Binding an S8 family serine peptidase from Chishuiella sp.

A protein surface that mixes greasy side chains, charges and exposed backbone poses a chemical problem: a partner must cover the nonpolar parts and make up for the hydrogen bonds that polar groups lose when water leaves. Here a 73-residue minibinder faces such a site, built of strands and loops, on an S8 family serine peptidase from Chishuiella sp., or possibly one domain of it. All structures and binding outcomes here are predictions, with no experimental measurements behind them.

Target sequence: MKKIFILSAIIFGLFSCSTNKKTKEKQLTENKDLNYVKNSLIINYDPEIGNEELLKQIEKYGAKIDYKYENFNSVAITIPENKKLEDAEKFFKNVKGVSLISKNYIMKLD

Starting binder: SEPDDFLKVSPNQFEKLKKKLEPLFIKNNFIPHFYVKKNKLKITFGKMEDSPSPKEISKKVKKIIKKVLKEDQ

Predicted structure:
Amino acid sequence: MKKIFILSAIIFGLFSCSTNKKTKEKQLTENKDLNYVKNSLIINYDPEIGNEELLKQIEKYGAKIDYKYENFNSVAITIPENKKLEDAEKFFKNVKGVSLISKNYIMKLD
Amino acid sequence: SEPDDFLKVSPNQFEKLKKKLEPLFIKNNFIPHFYVKKNKLKITFGKMEDSPSPKEISKKVKKIIKKVLKEDQ
């Protein structure tokens, strides 16, 4: 498991096994120009752990399950209107089995 | 504003597009959603680990769309 060292030099001692630096750089460059659905998340989970806890936490959070992607170990959800997407990202990132959280990006078709 | 990325399609065009585009997204580690309402198509997607740049798939998506729309003119 890789750790991100780019948060700061002062924290690098705390992160000695940094997170995935590759993912951080992708966010900074690619996601600037992408629109996304403001109240939706796509949550990826580790198939070895499964999604049982994730599904319980989605219901507890008050989110709606829009789709379960059996073949890709992912769940698409809609966040309640009274909650911020960023808060939901932080919440679900800490749920057992969750490996990656993605925004629901909009593809330009014209 | 919100619906700025809808594309006008017939039901037949939608089925052809979904059949061609869904595997393209999946092969490139994207999880696509296809929405159609009143003959308007919107596509959204999520990333998986190690997903490539969406710009490459965007070009291929537009090429496939153009081909399908031309076929059913």
């Amino acid at each position: 498991m890789k750790k991100i060292f780019i948060l700061s030099a002062i924290i690098f001692g705390l992160f000695s096994c940094s997170t995935n630096k590759k993912t951080k750089e992708k966010q900074l460059t690619e996601n600037k120009d992408l629109n996304y659905v403001k109240n939706s998340l796509i949550i990826n989970y580790d198939p070895e752990i499964g999604n049982e806890e994730l599904l319980k936490q989605i219901e507890k959070y008050g989110a709606k399950i829009d789709y379960k992607y059996e073949n890709f170990n992912s769940v698409a959800i809609t966040i309640p209107e009274n909650k911020k997407l960023e808060d939901a990202e932080k919440f679900f990132k800490n749920v057992k089995g969750v490996s990656l959280i993605s925004k629901n990006y909009i593809m330009k078709l014209d | 504003s919100e619906p700025d990325d809808f594309l006008k399609v017939s039901p037949n065009q939608f089925e052809k597009l979904k059949k061609k585009l869904e595997p393209l997204f999946i092969k490139n580690n994207f999880i696509p959603h296809f929405y159609v309402k009143k003959n308007k198509l919107k596509i959204t997607f999520g990333k998986m680990e190690d997903s490539p740049s969406p710009k490459e798939i965007s070009k291929k998506v537009k090429k496939i769309i153009k081909k399908v729309l031309k076929e059913d003119q």

Each mutant makes one swap in the reference, the best binder so far.

Could P54G give the binder a tighter hold? P54, in its second helix, rests against the target's L34. No, the predicted hold is looser. Glycine hardly reaches L34, and although the binder's E22 now meets the target's Y69, that probably cannot make up for the lost ring.

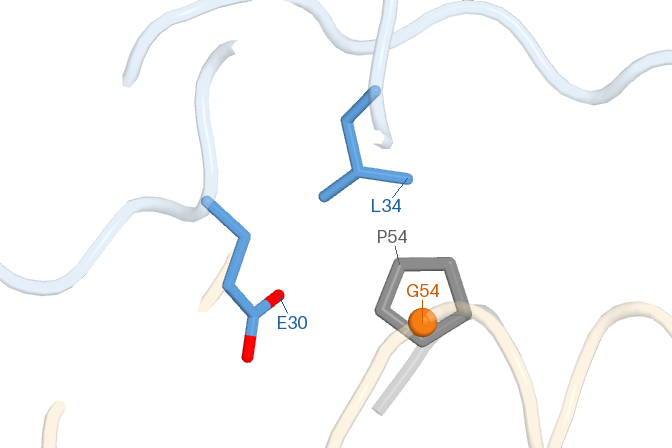
P54G near the target's E30 and L34, with the old side chain gray, the new one orange and target residues blue, as in every close-up. In every panel, a dashed line is a polar contact in that particular model; the text follows the consensus of the predictions, so the two can differ.

Where does I43T land relative to the reference? I43, in the binder's second strand, shares a backbone hydrogen bond with the target's M107 and packs against M107 and L109. The mutant is predicted to fall below it. Threonine keeps the backbone bond but loses both packing contacts, likely being too small and polar for these greasy neighbors.

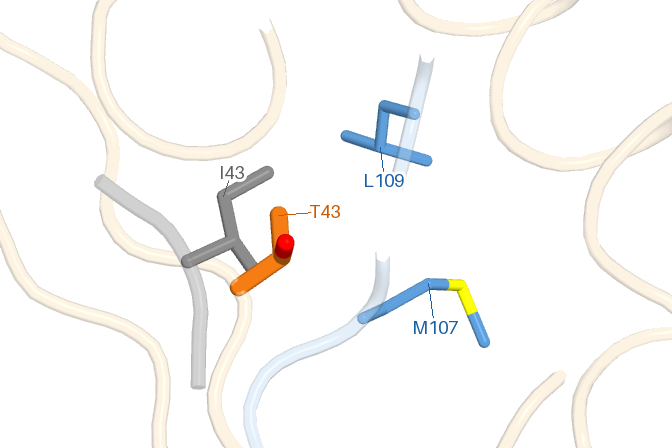
I43T beside the target's M107 and L109.

Is a colleague right to suspect that M48F binds more poorly? The binder's loop residue M48 lies against the target's F72. No, predicted binding is comparable, and the reference stays. Phenylalanine settles on the target's L100 instead, apparently trading one nonpolar contact for another.

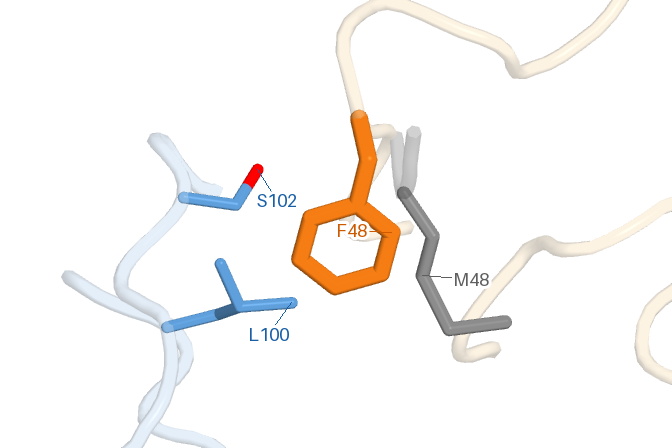
M48F near the target's L100 and S102, with the old binder overlaid on the new pose.

Could I65V tighten the hold? I65, in the binder's second helix, packs against the target's L109. Yes, the modelled hold is tighter, and this becomes the reference. Valine only grazes L109, but the binder's S58 now reaches the target's M107, and its H33 moves from the target's I42 to Y67. Perhaps the smaller side chain lets the helix seat better.

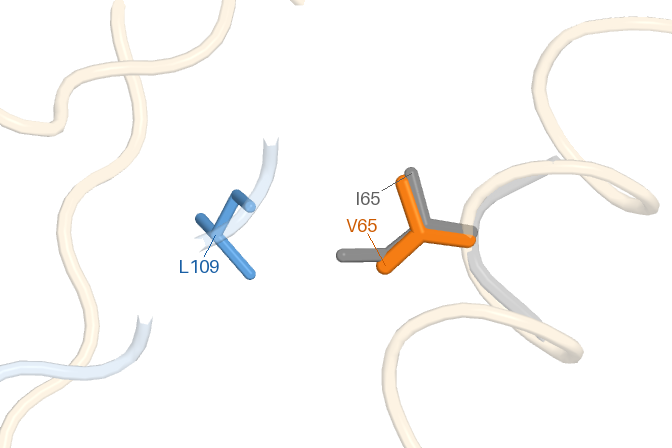
I65V by the target's L109, with the old binder overlaid on the new pose.

Where does E49W stand against the reference? E49, in a binder loop, only brushes the target's S99 and L100. Its predicted binding is weaker. Tryptophan makes little contact with L100 and the binder shifts, suggesting that the bulky ring finds no pocket.

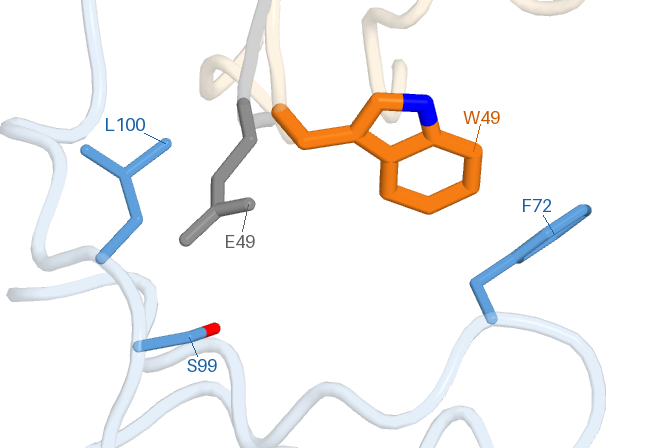
E49W near the target's F72, S99 and L100.

Does T44I weaken binding, as a colleague expects? T44, in the binder's second strand, hydrogen-bonds to the target's N104 and packs against I106. Yes, predicted binding is far weaker. Isoleucine touches the target's V37 and N104 but loses both original interactions. Without a hydroxyl, it probably leaves N104 short of a polar partner.

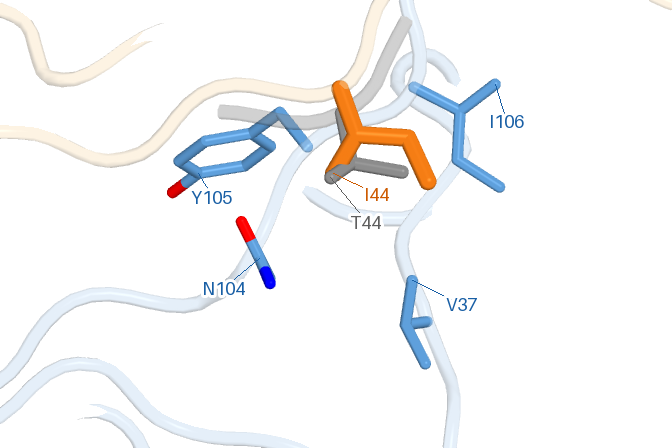
T44I among the target's V37, N104, Y105 and I106.

Could K62E strengthen the grip? K62, in the binder's second helix, leans on the target's K108 and D110. No, the computed grip stays similar, and the swap is not kept. Glutamate finds no lasting partner, so the lysine's contacts seem to contribute little.

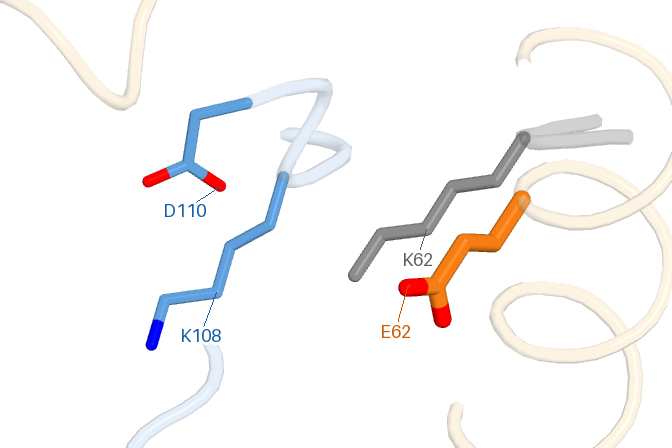
K62E near the target's K108 and D110.

Where does V61W fall relative to the reference? V61, in the same helix, touches the target's M107. The prediction puts it below. Tryptophan still meets M107, but the binder shifts, its I43 leaving the target's L109 and its S58 leaving M107. The large ring likely crowds a snug spot.

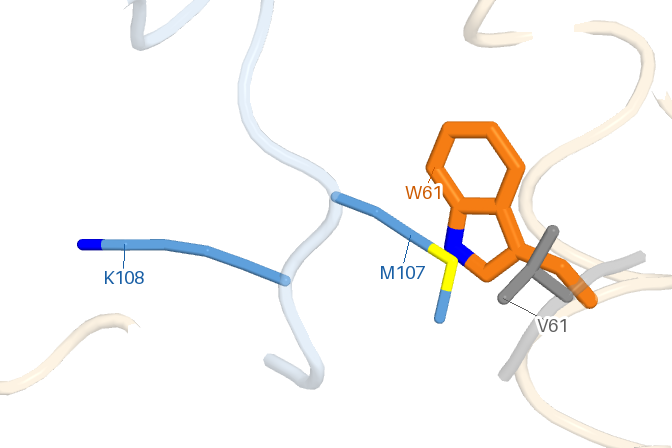
V61W by the target's M107 and K108, with the old binder overlaid on the new pose.

Would a colleague be right that T44S binds more poorly? Again the binder's threonine starts out bonded to the target's N104 and packed against I106. Yes, binding is predicted to weaken. Serine keeps the hydrogen bond but loses I106, and the pose changes. Together with T44I, this suggests that both the hydroxyl and the methyl of threonine matter.

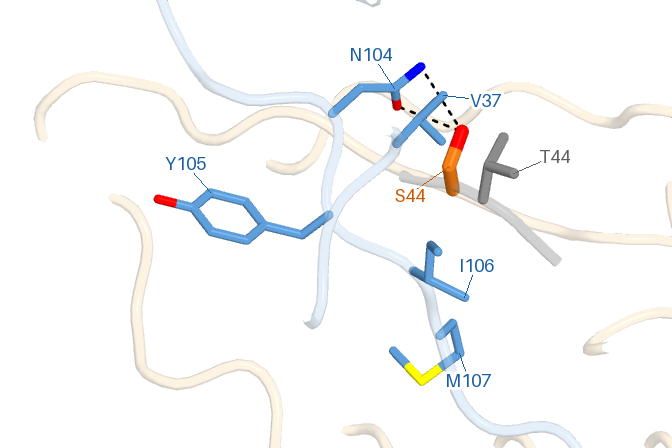
T44S with the target's V37 and N104 through M107.

Could G46Q improve the hold? G46, in the binder's second strand, lies in faint contact with the target's I42, S102, K103 and N104. No, the modelled hold loosens. Glutamine packs against the target's I42 and hydrogen-bonds to its N44, but the binder moves and loses packing on the target's Y67, Y69 and F72. There is probably too little room for a long side chain.

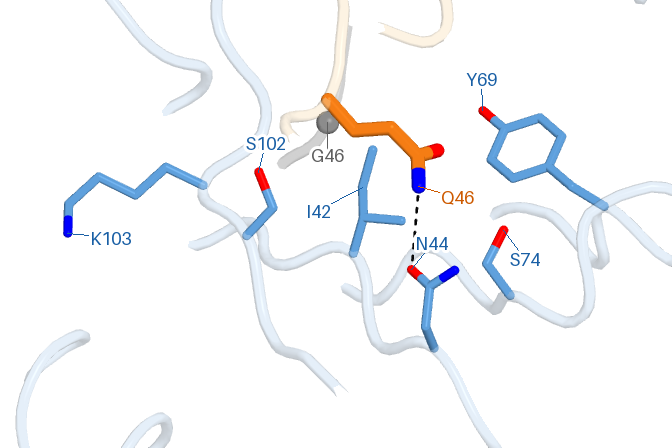
G46Q among target residues including I42, N44, S102 and K103.

How does S58A compare with the reference? S58, in the binder's second helix, sits against the target's M107. The two are predicted to be on par, so serine stays. Alanine makes the same contact, implying that the hydroxyl is dispensable.

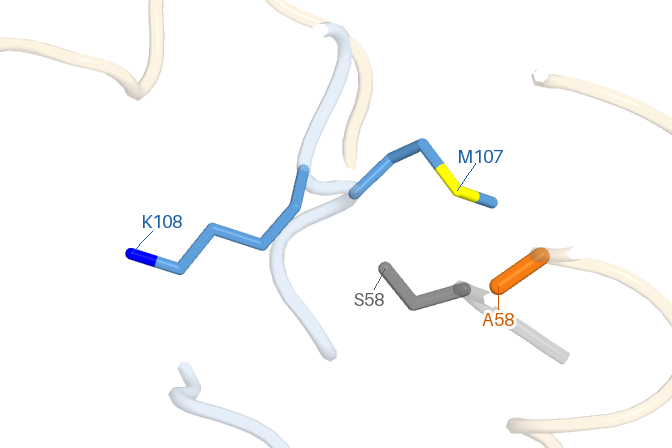
S58A beside the target's M107 and K108.

Does I43E bind more poorly, as a colleague thinks? The binder's I43 pairs with the backbone of the target's M107 and covers the side chains of M107 and L109. Yes, it is predicted to bind far more poorly. No reliable binding arrangement emerges. As with threonine, polarity seems unwelcome here, and burying a charge would cost even more.

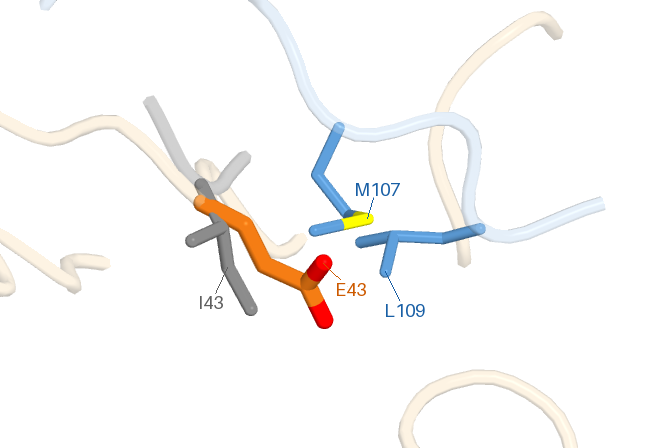
I43E near the target's M107 and L109, with the mutant overlaid on the earlier design's pose.

Could F25P make the hold tighter? F25, in the binder's first helix, packs against the target's M107. No, the computed hold is much looser. Proline touches the target's F72 instead, and in the shifted pose the binder's M48 and S58 lose their packing. Proline removes the aromatic ring and lacks the backbone NH a helix uses, so either loss could be responsible.

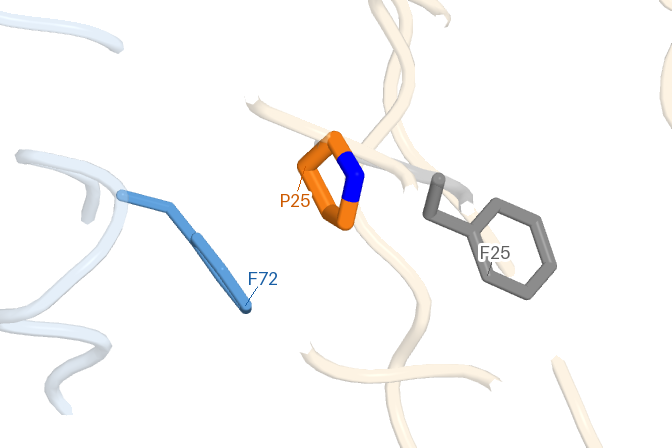
F25P near the target's F72, with the old binder overlaid on the new pose.

Where does F45R land? F45, in the binder's second strand, hydrogen-bonds through its backbone to the target's N104 and Y105, and packs against Y105 and M107. It is predicted to land far below the reference. The mutant cannot be placed on the target with confidence, plausibly because a flexible, charged side chain replaces a ring at the nonpolar heart of the interface.

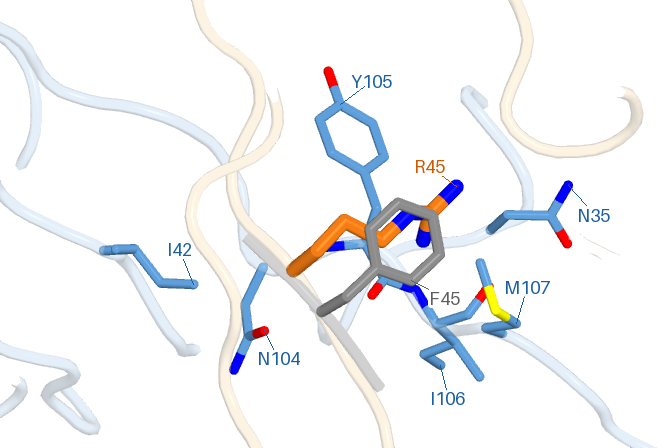
F45R among target residues including N104, Y105 and M107.

Is a colleague correct that L7I weakens binding? L7, in a loop near the binder's N-terminus, packs against the target's L109. No, it is predicted to bind more strongly and becomes the reference. Isoleucine touches the same residue, so the contacts do not explain the gain.

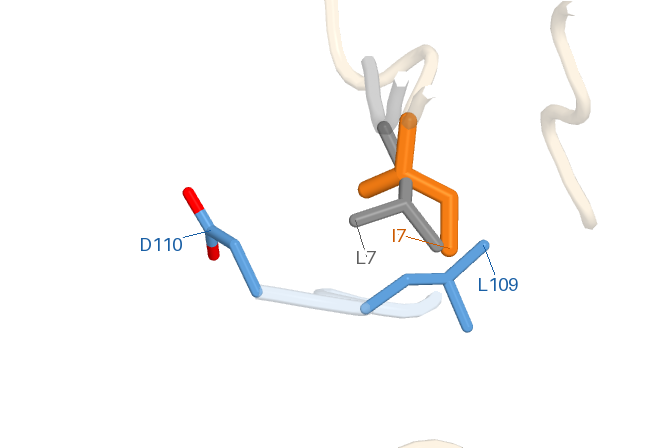
L7I beside the target's L109 and D110.

Could I57V firm up the hold? I57, in the binder's second helix, just grazes the target's M107. No, the predicted hold is looser. Valine grazes M107 too, but the binder shifts. The contacts offer no clear reason, though the missing carbon may help support the binder's own fold.

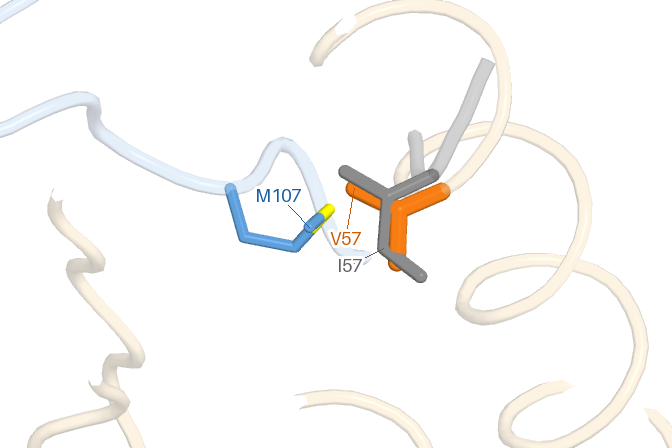
I57V near the target's M107.

Where does K47S stand relative to the reference? K47, in the binder's second strand, makes backbone hydrogen bonds to the target's N44 and S102 and lies against Y105. The prediction places it above, making it the new reference. Serine keeps both bonds, while the Y105 contact disappears, as does that between the binder's L41 and the target's L109. The backbone may do the useful work here, with the long lysine a burden.

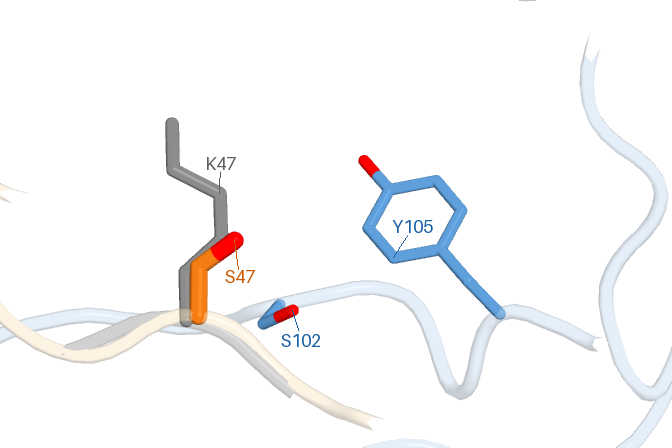
K47S by the target's S102 and Y105.

Is it true, as a colleague believes, that P54A binds more poorly? The binder's P54 now rests on the target's L34 and Y105. Yes, predicted binding is far weaker. Alanine gains a backbone hydrogen bond to the target's N31 but loses both packing contacts. As with glycine, the missing ring is the likely cause, though the contacts do not show why alanine costs so much.

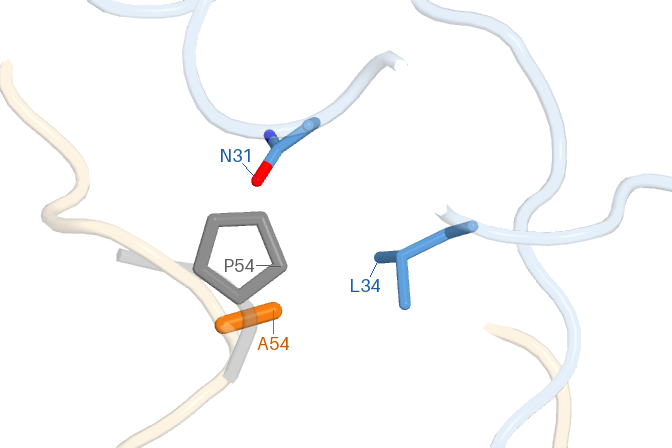
P54A near the target's N31 and L34, with the old binder overlaid on the new pose.

The best design carries I65V, L7I and K47S. It is predicted to bind far better than the starting binder, through a confidently modelled interface.

Final binder: SEPDDFIKVSPNQFEKLKKKLEPLFIKNNFIPHFYVKKNKLKITFGSMEDSPSPKEISKKVKKIVKKVLKEDQ

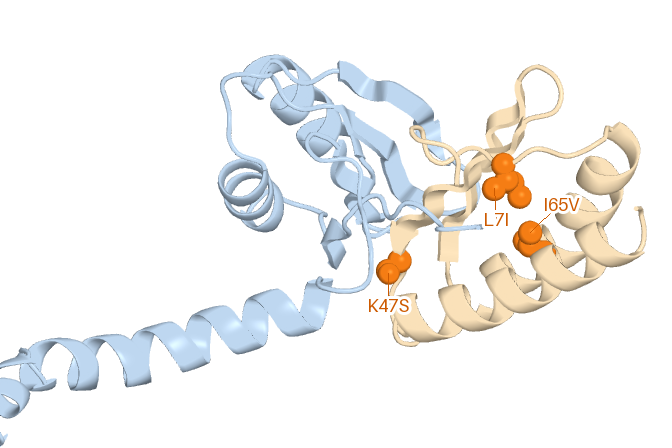
The final complex, with the target pale blue, the binder pale orange and the side chains that differ from the start as orange spheres.

The predictions favor a binder strand paired with the target's backbone at Y105 and M107. That strand does best with nonpolar I43 against the target's M107 and L109, aromatic F45 against Y105 and M107, and threonine at 44 to serve both N104 and I106. Glycine suits binder position 46, and serine suits 47, where the backbone supplies the hydrogen bonds.

Around the strand, the predictions favor isoleucine at binder position 7 and valine at 65 beside the target's L109, compact side chains at 58 and 61 over M107, and proline at 54 against L34, with F25 and I57 retained. Position 48 accepts methionine or phenylalanine, and 62 tolerates either charge. They disfavor polar or charged side chains at 43, arginine at 45, added bulk at 46, 49 or 61, and proline at 25.